Client: The target is an HTH hxlR-type domain-containing protein from Staphylococcaceae: MRKTYQQMAEEECGIANALYLIGGKWKMIILYYLLIKDRKFNELERLLEYATPTTLNNNLNELIEDELIYKIVLSEKPVRSVYKIAPKGKMLETVLLNLREFGLTNLNKN

The starting nanobody, numbered sequentially along its chain, is: QVQLVESGGGLVQPGGSLRLSCAASGFTFSDYAMGWFRQDPGKEREFVAALDDSGDITAYADSVKGRFTISRDNAKNTLYLQMNNPKPEDTAVYYCARVRNIVYLPRAEEYDYWGQGTQVTVSS

The predicted pose of the binder on its target:
Amino acid sequence: MRKTYQQMAEEECGIANALYLIGGKWKMIILYYLLIKDRKFNELERLLEYATPTTLNNNLNELIEDELIYKIVLSEKPVRSVYKIAPKGKMLETVLLNLREFGLTNLNKN
Amino acid sequence: QVQLVESGGGLVQPGGSLRLSCAASGFTFSDYAMGWFRQDPGKEREFVAALDDSGDITAYADSVKGRFTISRDNAKNTLYLQMNNPKPEDTAVYYCARVRNIVYLPRAEEYDYWGQGTQVTVSS
Repeated sequence: MRKTYQQMAEEECGIANALYLIGGKWKMIILYYLLIKDRKFNELERLLEYATPTTLNNNLNELIEDELIYKIVLSEKPVRSVYKIAPKGKMLETVLLNLREFGLTNLNKN
Repeated sequence: QVQLVESGGGLVQPGGSLRLSCAASGFTFSDYAMGWFRQDPGKEREFVAALDDSGDITAYADSVKGRFTISRDNAKNTLYLQMNNPKPEDTAVYYCARVRNIVYLPRAEEYDYWGQGTQVTVSS
């Protein structure tokens, strides 16, 4: 997934640039939940119950690397951390809210 | 210019309470995580507590957890430290500090501006 979008981004497609950063099954969902509030790893696991811990960790690391979220260390002994949306990630708020509304409207038969 | 001014220090008896305040100016207070540190003469600064820009994320040193509460009032540009049940080992100069890097809240090097400090003395 990430390599494919990177190749399209090199062709200066704005949507491909965005998908390079937030593409895949989990990243936009993680960002949405972090727009609502800051969360520990186990809270994200419960919210994304079909993602394995390894998959969740990999997606979180990529989001941190791309500066869309922070991992904030509250204590080092014992280690306690939370995840928080970063300013760059907050720029996606309107996009994520509109995507959510599209999904609710177009998949909800009521 | 960034200014952080602590107040509320003084002499307190063990088991009593004291509230420290830190008045912030010269920056948009609500955009920054903030913390409290303390220092005995000749020792390095010790982390006490920190919280993020909204006050929703808090971190405490184990030595003060359950006794001290950090809070903020973004409308008044003020950071607080409520010190309940203080002990003689809590005697120190307490410093208010602004976080530069939000990643490691217990680490003093993540803070870019510091107040002048306020003395807290817990009687023996």

Consultant: All structures and binding changes here are computational predictions, not experimental observations.

Client: How does the nanobody fare with Tyr104Ser and Leu105Asn in CDR3?

Consultant: That candidate ranks far lower, so the starting design remains the template, the best so far on which each candidate is built. Binder Tyr104 rests against target Val73, while Leu105 lies against target Ile72 and forms a backbone hydrogen bond with Val73. With both replaced, no reliable binding pose emerges. Smaller, polar side chains probably cover this nonpolar patch poorly.

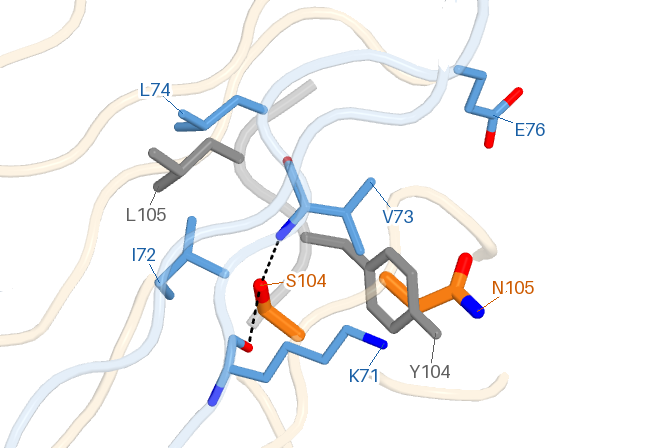
Tyr104Ser and Leu105Asn near target Ile72, Val73 and Leu74, with old side chains gray, new ones orange and target residues blue. Dashes in these pictures mark polar contacts in a single prediction; some don't hold up in repeat predictions, and the text doesn't count them.

Client: What about Ile102Asp with Leu105Ile?

Consultant: This CDR3 pair is expected to hurt badly and is dropped. Binder Ile102 sits against target Tyr70 and Ile72, and the candidate cannot be placed with confidence. A carboxylate may be costly to bury there, and isoleucine at 105 branches closer to the backbone than leucine, but the effects cannot be separated.

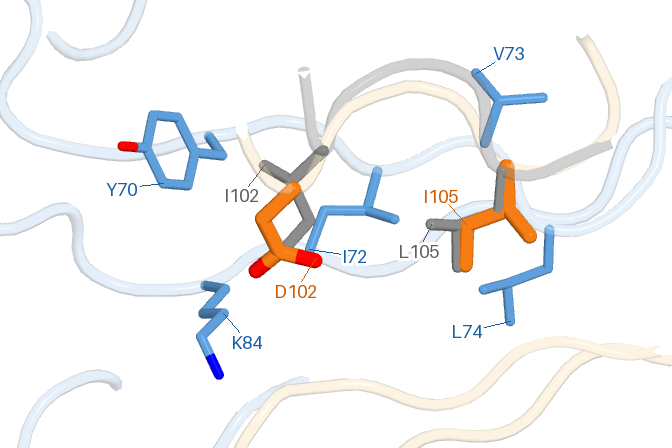
Ile102Asp and Leu105Ile, overlaid on the template's pose, near target Tyr70, Ile72 and Val73.

Client: And Pro106Val with Arg107His, further along that loop?

Consultant: It ranks lower, and the template stays. Binder Pro106 contacts target Leu74, and Arg107 forms a salt bridge with target Glu76. The new contacts are uncertain. Valine lacks proline's backbone restraint, and histidine is shorter than arginine and mostly neutral, so either could be responsible.

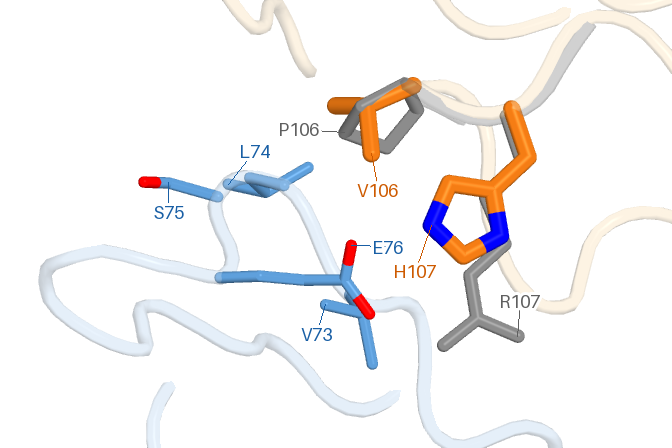
Pro106Val and Arg107His, overlaid on the template's pose, near target Leu74 and Glu76.

Client: What happens in CDR2 with Asp52Ser and Asp53Trp?

Consultant: The candidate ranks far lower and is set aside. Both binder aspartates form salt bridges with target Lys84, although Asp52 also lies near the like charge of target Asp38. The pair removes both charges and leaves no dependable pose, so the contacts cannot show which substitution is the trouble, or whether it is the combination.

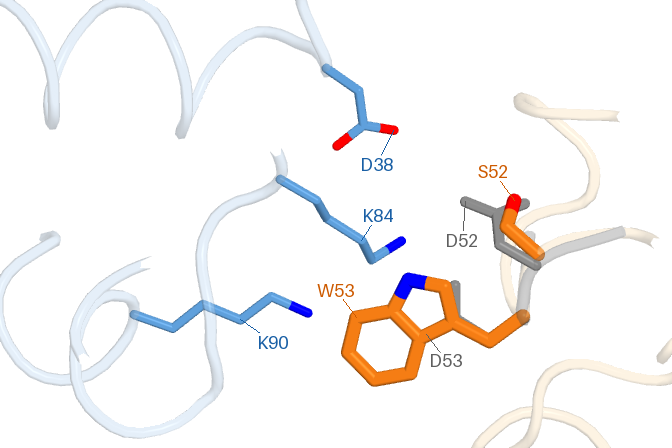
Asp52Ser and Asp53Trp, overlaid on the template's pose, near target Asp38 and Lys84.

Client: How about Ile57Thr with Leu105Ile?

Consultant: Together they are expected to hurt greatly, and neither is kept. Ile57, in CDR2, nestles among target Asp38, Leu74, Val82 and Lys84. Where the smaller, more polar threonine sits in this candidate is unresolved. Leu105Ile has now appeared in two poor pairs, which casts suspicion on it without isolating it.

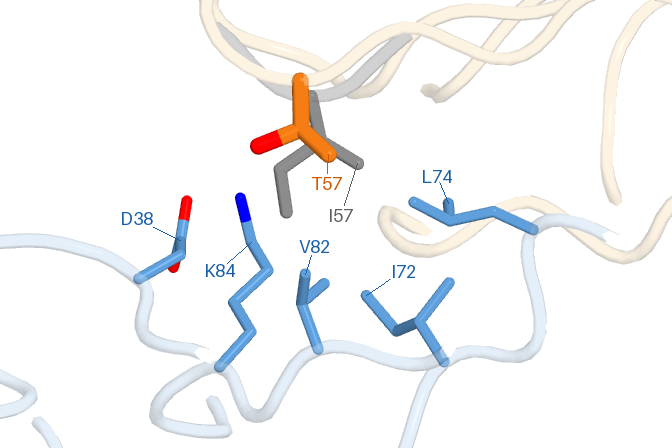
Ile57Thr, overlaid on the template's pose, near target Asp38, Leu74, Val82 and Lys84.

Client: What if Ile102Asp is paired with Arg107His?

Consultant: That ranks far lower, leaving the template unchanged. No convincing complex is predicted. The pair plausibly weakens two CDR3 anchors at once: the nonpolar contact with target Tyr70 and Ile72, and the salt bridge to target Glu76.

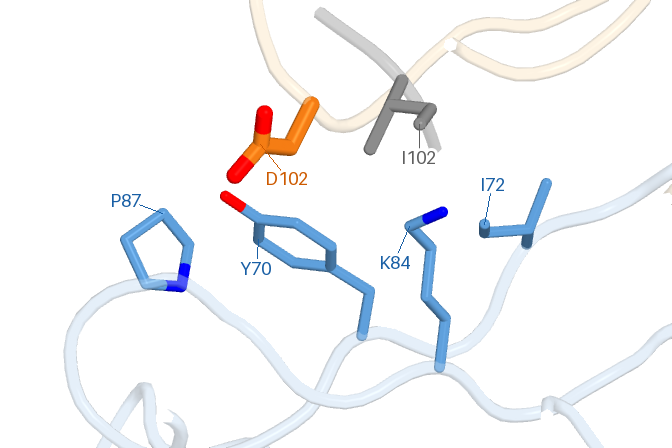
Ile102Asp, overlaid on the template's pose, near target Tyr70 and Ile72.

Client: What does Thr58Leu do alone?

Consultant: It is expected to hurt and is not adopted. Thr58, in CDR2, only grazes target Leu74, and with leucine the nanobody's placement becomes uncertain. So faint a contact does not explain the result.

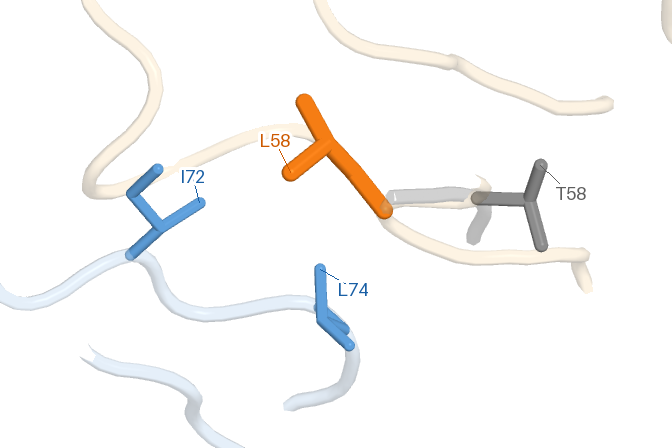
Thr58Leu, overlaid on the template's pose, near target Ile72 and Leu74.

Client: And Asp52Ser with Leu105Trp?

Consultant: It ranks about level with the template, which is retained. Binder Trp105 preserves the contact with target Ile72 and the backbone bond to Val73, and also reaches Leu74. Binder Arg107 now lies against target Glu76 as well. Ser52 has no lasting contact, giving up both the attraction to target Lys84 and the repulsion from Asp38. Position 105 seems to have room for a large ring, though gains and losses may be cancelling.

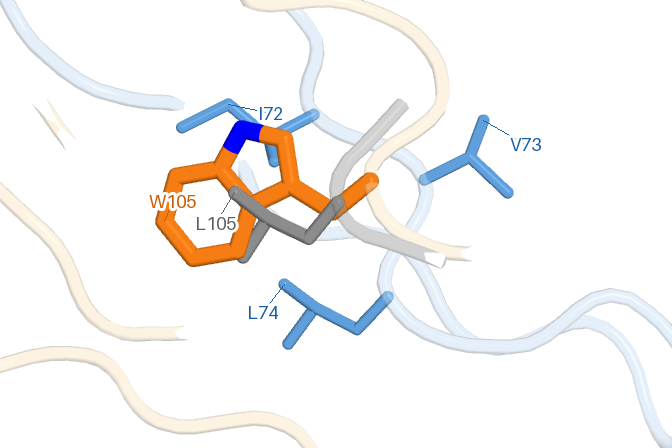
Leu105Trp beside target Ile72, Val73 and Leu74.

Client: Where does Ser54Asp with Val103Thr land?

Consultant: It ranks higher and becomes the template. In CDR2, Ser54 has no consistent contact, whereas Asp54 just brushes target Lys84. In CDR3, Thr103 keeps valine's backbone hydrogen bond with target Val73. Elsewhere, framework Asp62 gains a salt bridge with target Arg80, while binder Asp53 loses its bridge to Lys84 and Ile57 parts from Leu74. Extra negative charge near the lysine may be useful, but neither substitution can be credited alone.

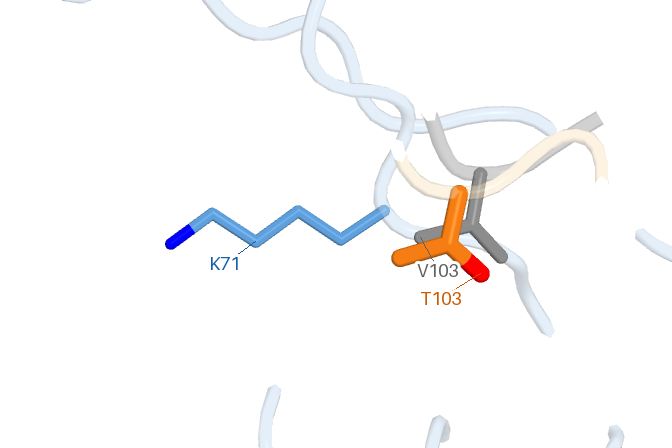
Val103Thr beside target Lys71.

Client: What comes of Asp56Gly and Ala59Arg?

Consultant: This CDR2 pair ranks far lower than the new template and is discarded. Binder Asp56 skims target Asp38, and Ala59 sits against target Leu74. The candidate has no trustworthy pose. A long, charged arginine may not fit where a methyl group meets leucine, and glycine may loosen the loop.

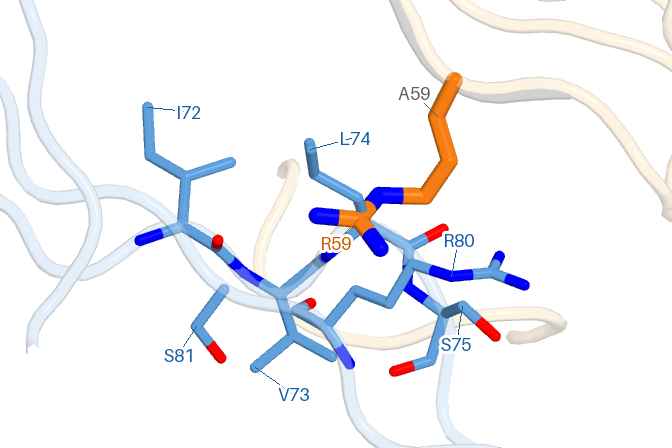
Ala59Arg, overlaid on the template's pose, near target Leu74 and Arg80.

Client: How about Ile102Val with Thr103Val?

Consultant: They are expected to hurt severely, so the template holds. There, binder Ile102 touches target Ile72 and Thr103 bonds to the backbone of Val73; neither contact can be assigned afterwards. Since Val103 merely restores the starting residue, the shorter side chain at 102 is the likelier cause, though that is an inference.

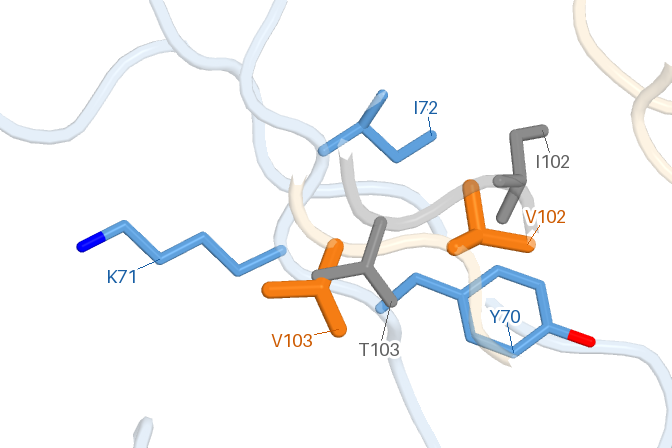
Ile102Val and Thr103Val beside target Tyr70, Lys71 and Ile72.

Client: And Leu105Gly by itself?

Consultant: It ranks far lower and is not carried forward. Glycine removes the side chain that covers target Ile72, and the predicted complex is no longer reliable. Its backbone could in principle still bond to target Val73, so the result suggests that this stretch needs nonpolar bulk, a less flexible backbone, or both.

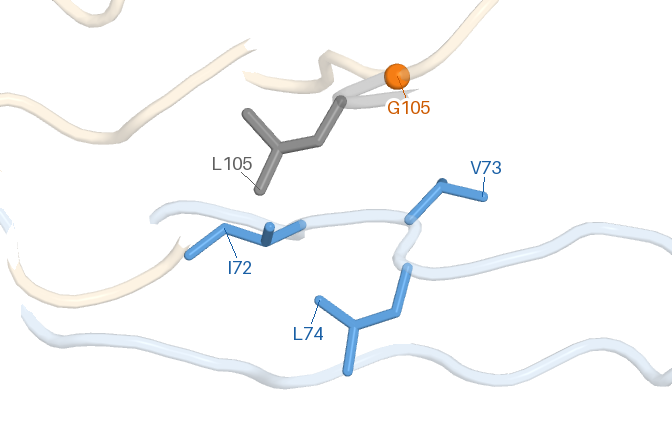
Leu105Gly beside target Ile72, Val73 and Leu74.

Client: What does Thr58Met do?

Consultant: It is expected to make little difference, and the template keeps threonine. Methionine makes the same glancing contact with target Leu74, and binder Asp53 regains its salt bridge with target Lys84. The flexible, unbranched chain may be easier to accommodate than leucine, but the contacts do not settle that.

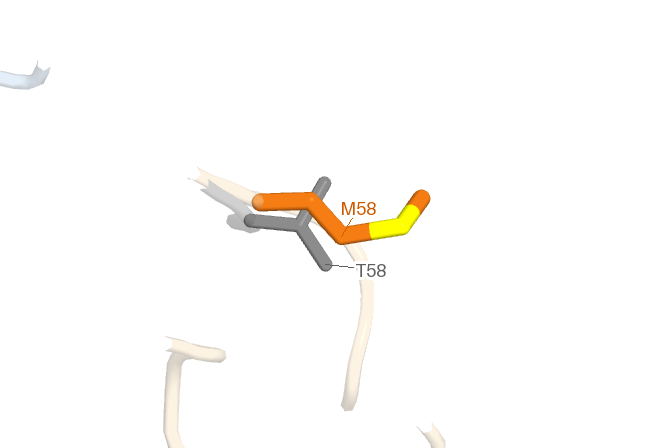
Thr58Met, with no target residue close enough to be drawn.

Client: What about Asp52Thr with Ile57Thr?

Consultant: The pair is expected to help, and both enter the template. Binder Thr52 rests against target Lys84, giving up a salt bridge but also removing a negative charge near target Asp38. Thr57 hydrogen-bonds to Asp38 and touches Leu74, in place of isoleucine's packing against Asp38, Val82 and Lys84. Binder Asp54 now forms a salt bridge with Lys84, and Asp56 settles against Asp38.

Neutral hydroxyl groups probably suit a site with opposite target charges so close together. Ile57Thr also belongs to the far lower-ranking candidate with Leu105Ile, so a poor pair need not condemn both its members.

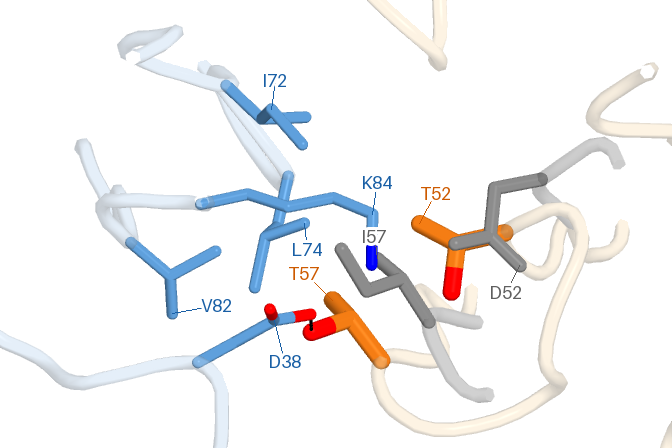
Asp52Thr and Ile57Thr near target Asp38, Leu74 and Lys84.

Client: How does Asp53Trp fare on its own?

Consultant: It ranks higher and joins the template. Binder Asp53, which bridges to target Lys84 in the preceding template, gives way to a broad ring lying against target Tyr70, Lys84 and Pro87. Binder Thr57 leaves Leu74 to touch and hydrogen-bond with Lys84, and Asp56 withdraws from the like-charged Asp38.

Paired with Asp52Ser in the starting design, the same tryptophan ranks far lower. One reading is that Asp54 now supplies the lysine's charge partner, freeing position 53 to add surface contact.

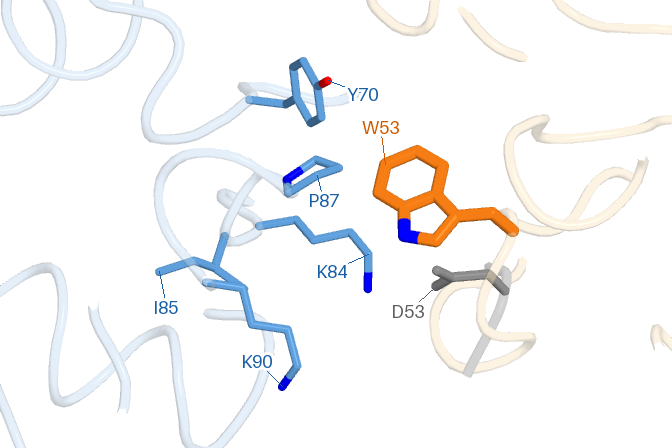
Asp53Trp beside target Tyr70, Lys84 and Pro87.

Client: And Ile102Asn?

Consultant: That is expected to hurt a great deal, so isoleucine stays. Binder Asn102 still meets target Tyr70 but loses Ile72. Binder Thr57 shifts its packing from Asp38 and Lys84 to Leu74, and Asp62 loses its salt bridge with target Arg80. A polar amide appears unable to replace isoleucine on this nonpolar surface, consistent with the candidates carrying Asp102.

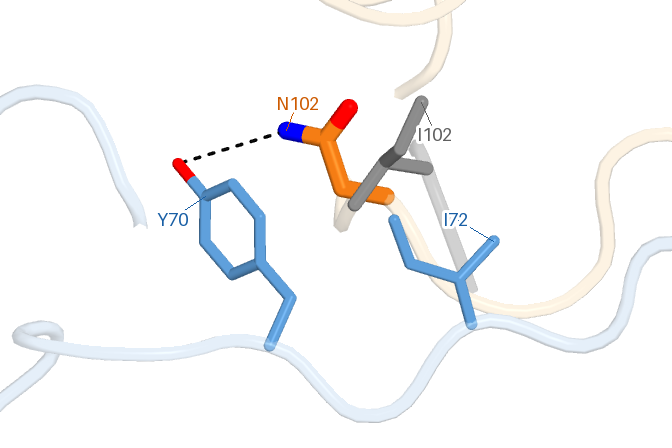
Ile102Asn beside target Tyr70 and Ile72.

Client: Which design ranks highest overall?

Consultant: The one carrying Asp52Thr, Asp53Trp, Ser54Asp, Ile57Thr and Val103Thr. It ranks far higher than the start, and its interface is confidently predicted. Its sequence is: QVQLVESGGGLVQPGGSLRLSCAASGFTFSDYAMGWFRQDPGKEREFVAALTWDGDTTAYADSVKGRFTISRDNAKNTLYLQMNNPKPEDTAVYYCARVRNITYLPRAEEYDYWGQGTQVTVSS

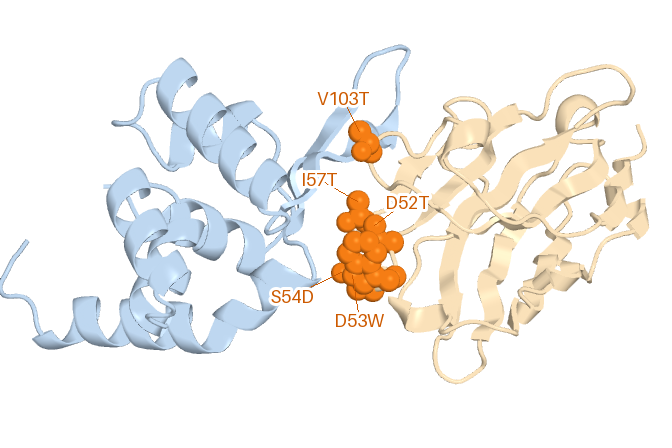
The whole final complex, with the target pale blue, the binder pale orange and side chains that differ from the start as orange spheres.

Client: So what does this target want from a binder?

Consultant: The predictions favor a CDR3 that runs along the target strand from Tyr70 to Leu74, with binder positions 103 and 105 bonding backbone to backbone with Val73. They favor isoleucine at 102 and a bulky nonpolar residue at 105, where leucine is kept and tryptophan is tolerated in one pair. Binder Tyr104, Pro106 and Ala59 cover target Val73 and Leu74, while Arg107 and Asp62 pair with target Glu76 and Arg80, though none of these is varied alone.

In CDR2, the preferred arrangement surrounds target Lys84: threonines at 52 and 57, the latter also bonding to Asp38, tryptophan at 53 reaching Tyr70 and Pro87, and aspartate at 54 for the salt bridge.

The predictions argue against a polar residue at 102, glycine at 105 and leucine at 58. On the weaker evidence of paired substitutions, they also discourage valine at 102, isoleucine or asparagine at 105, arginine at 59, histidine at 107, and leaving target Lys84 without an acidic partner.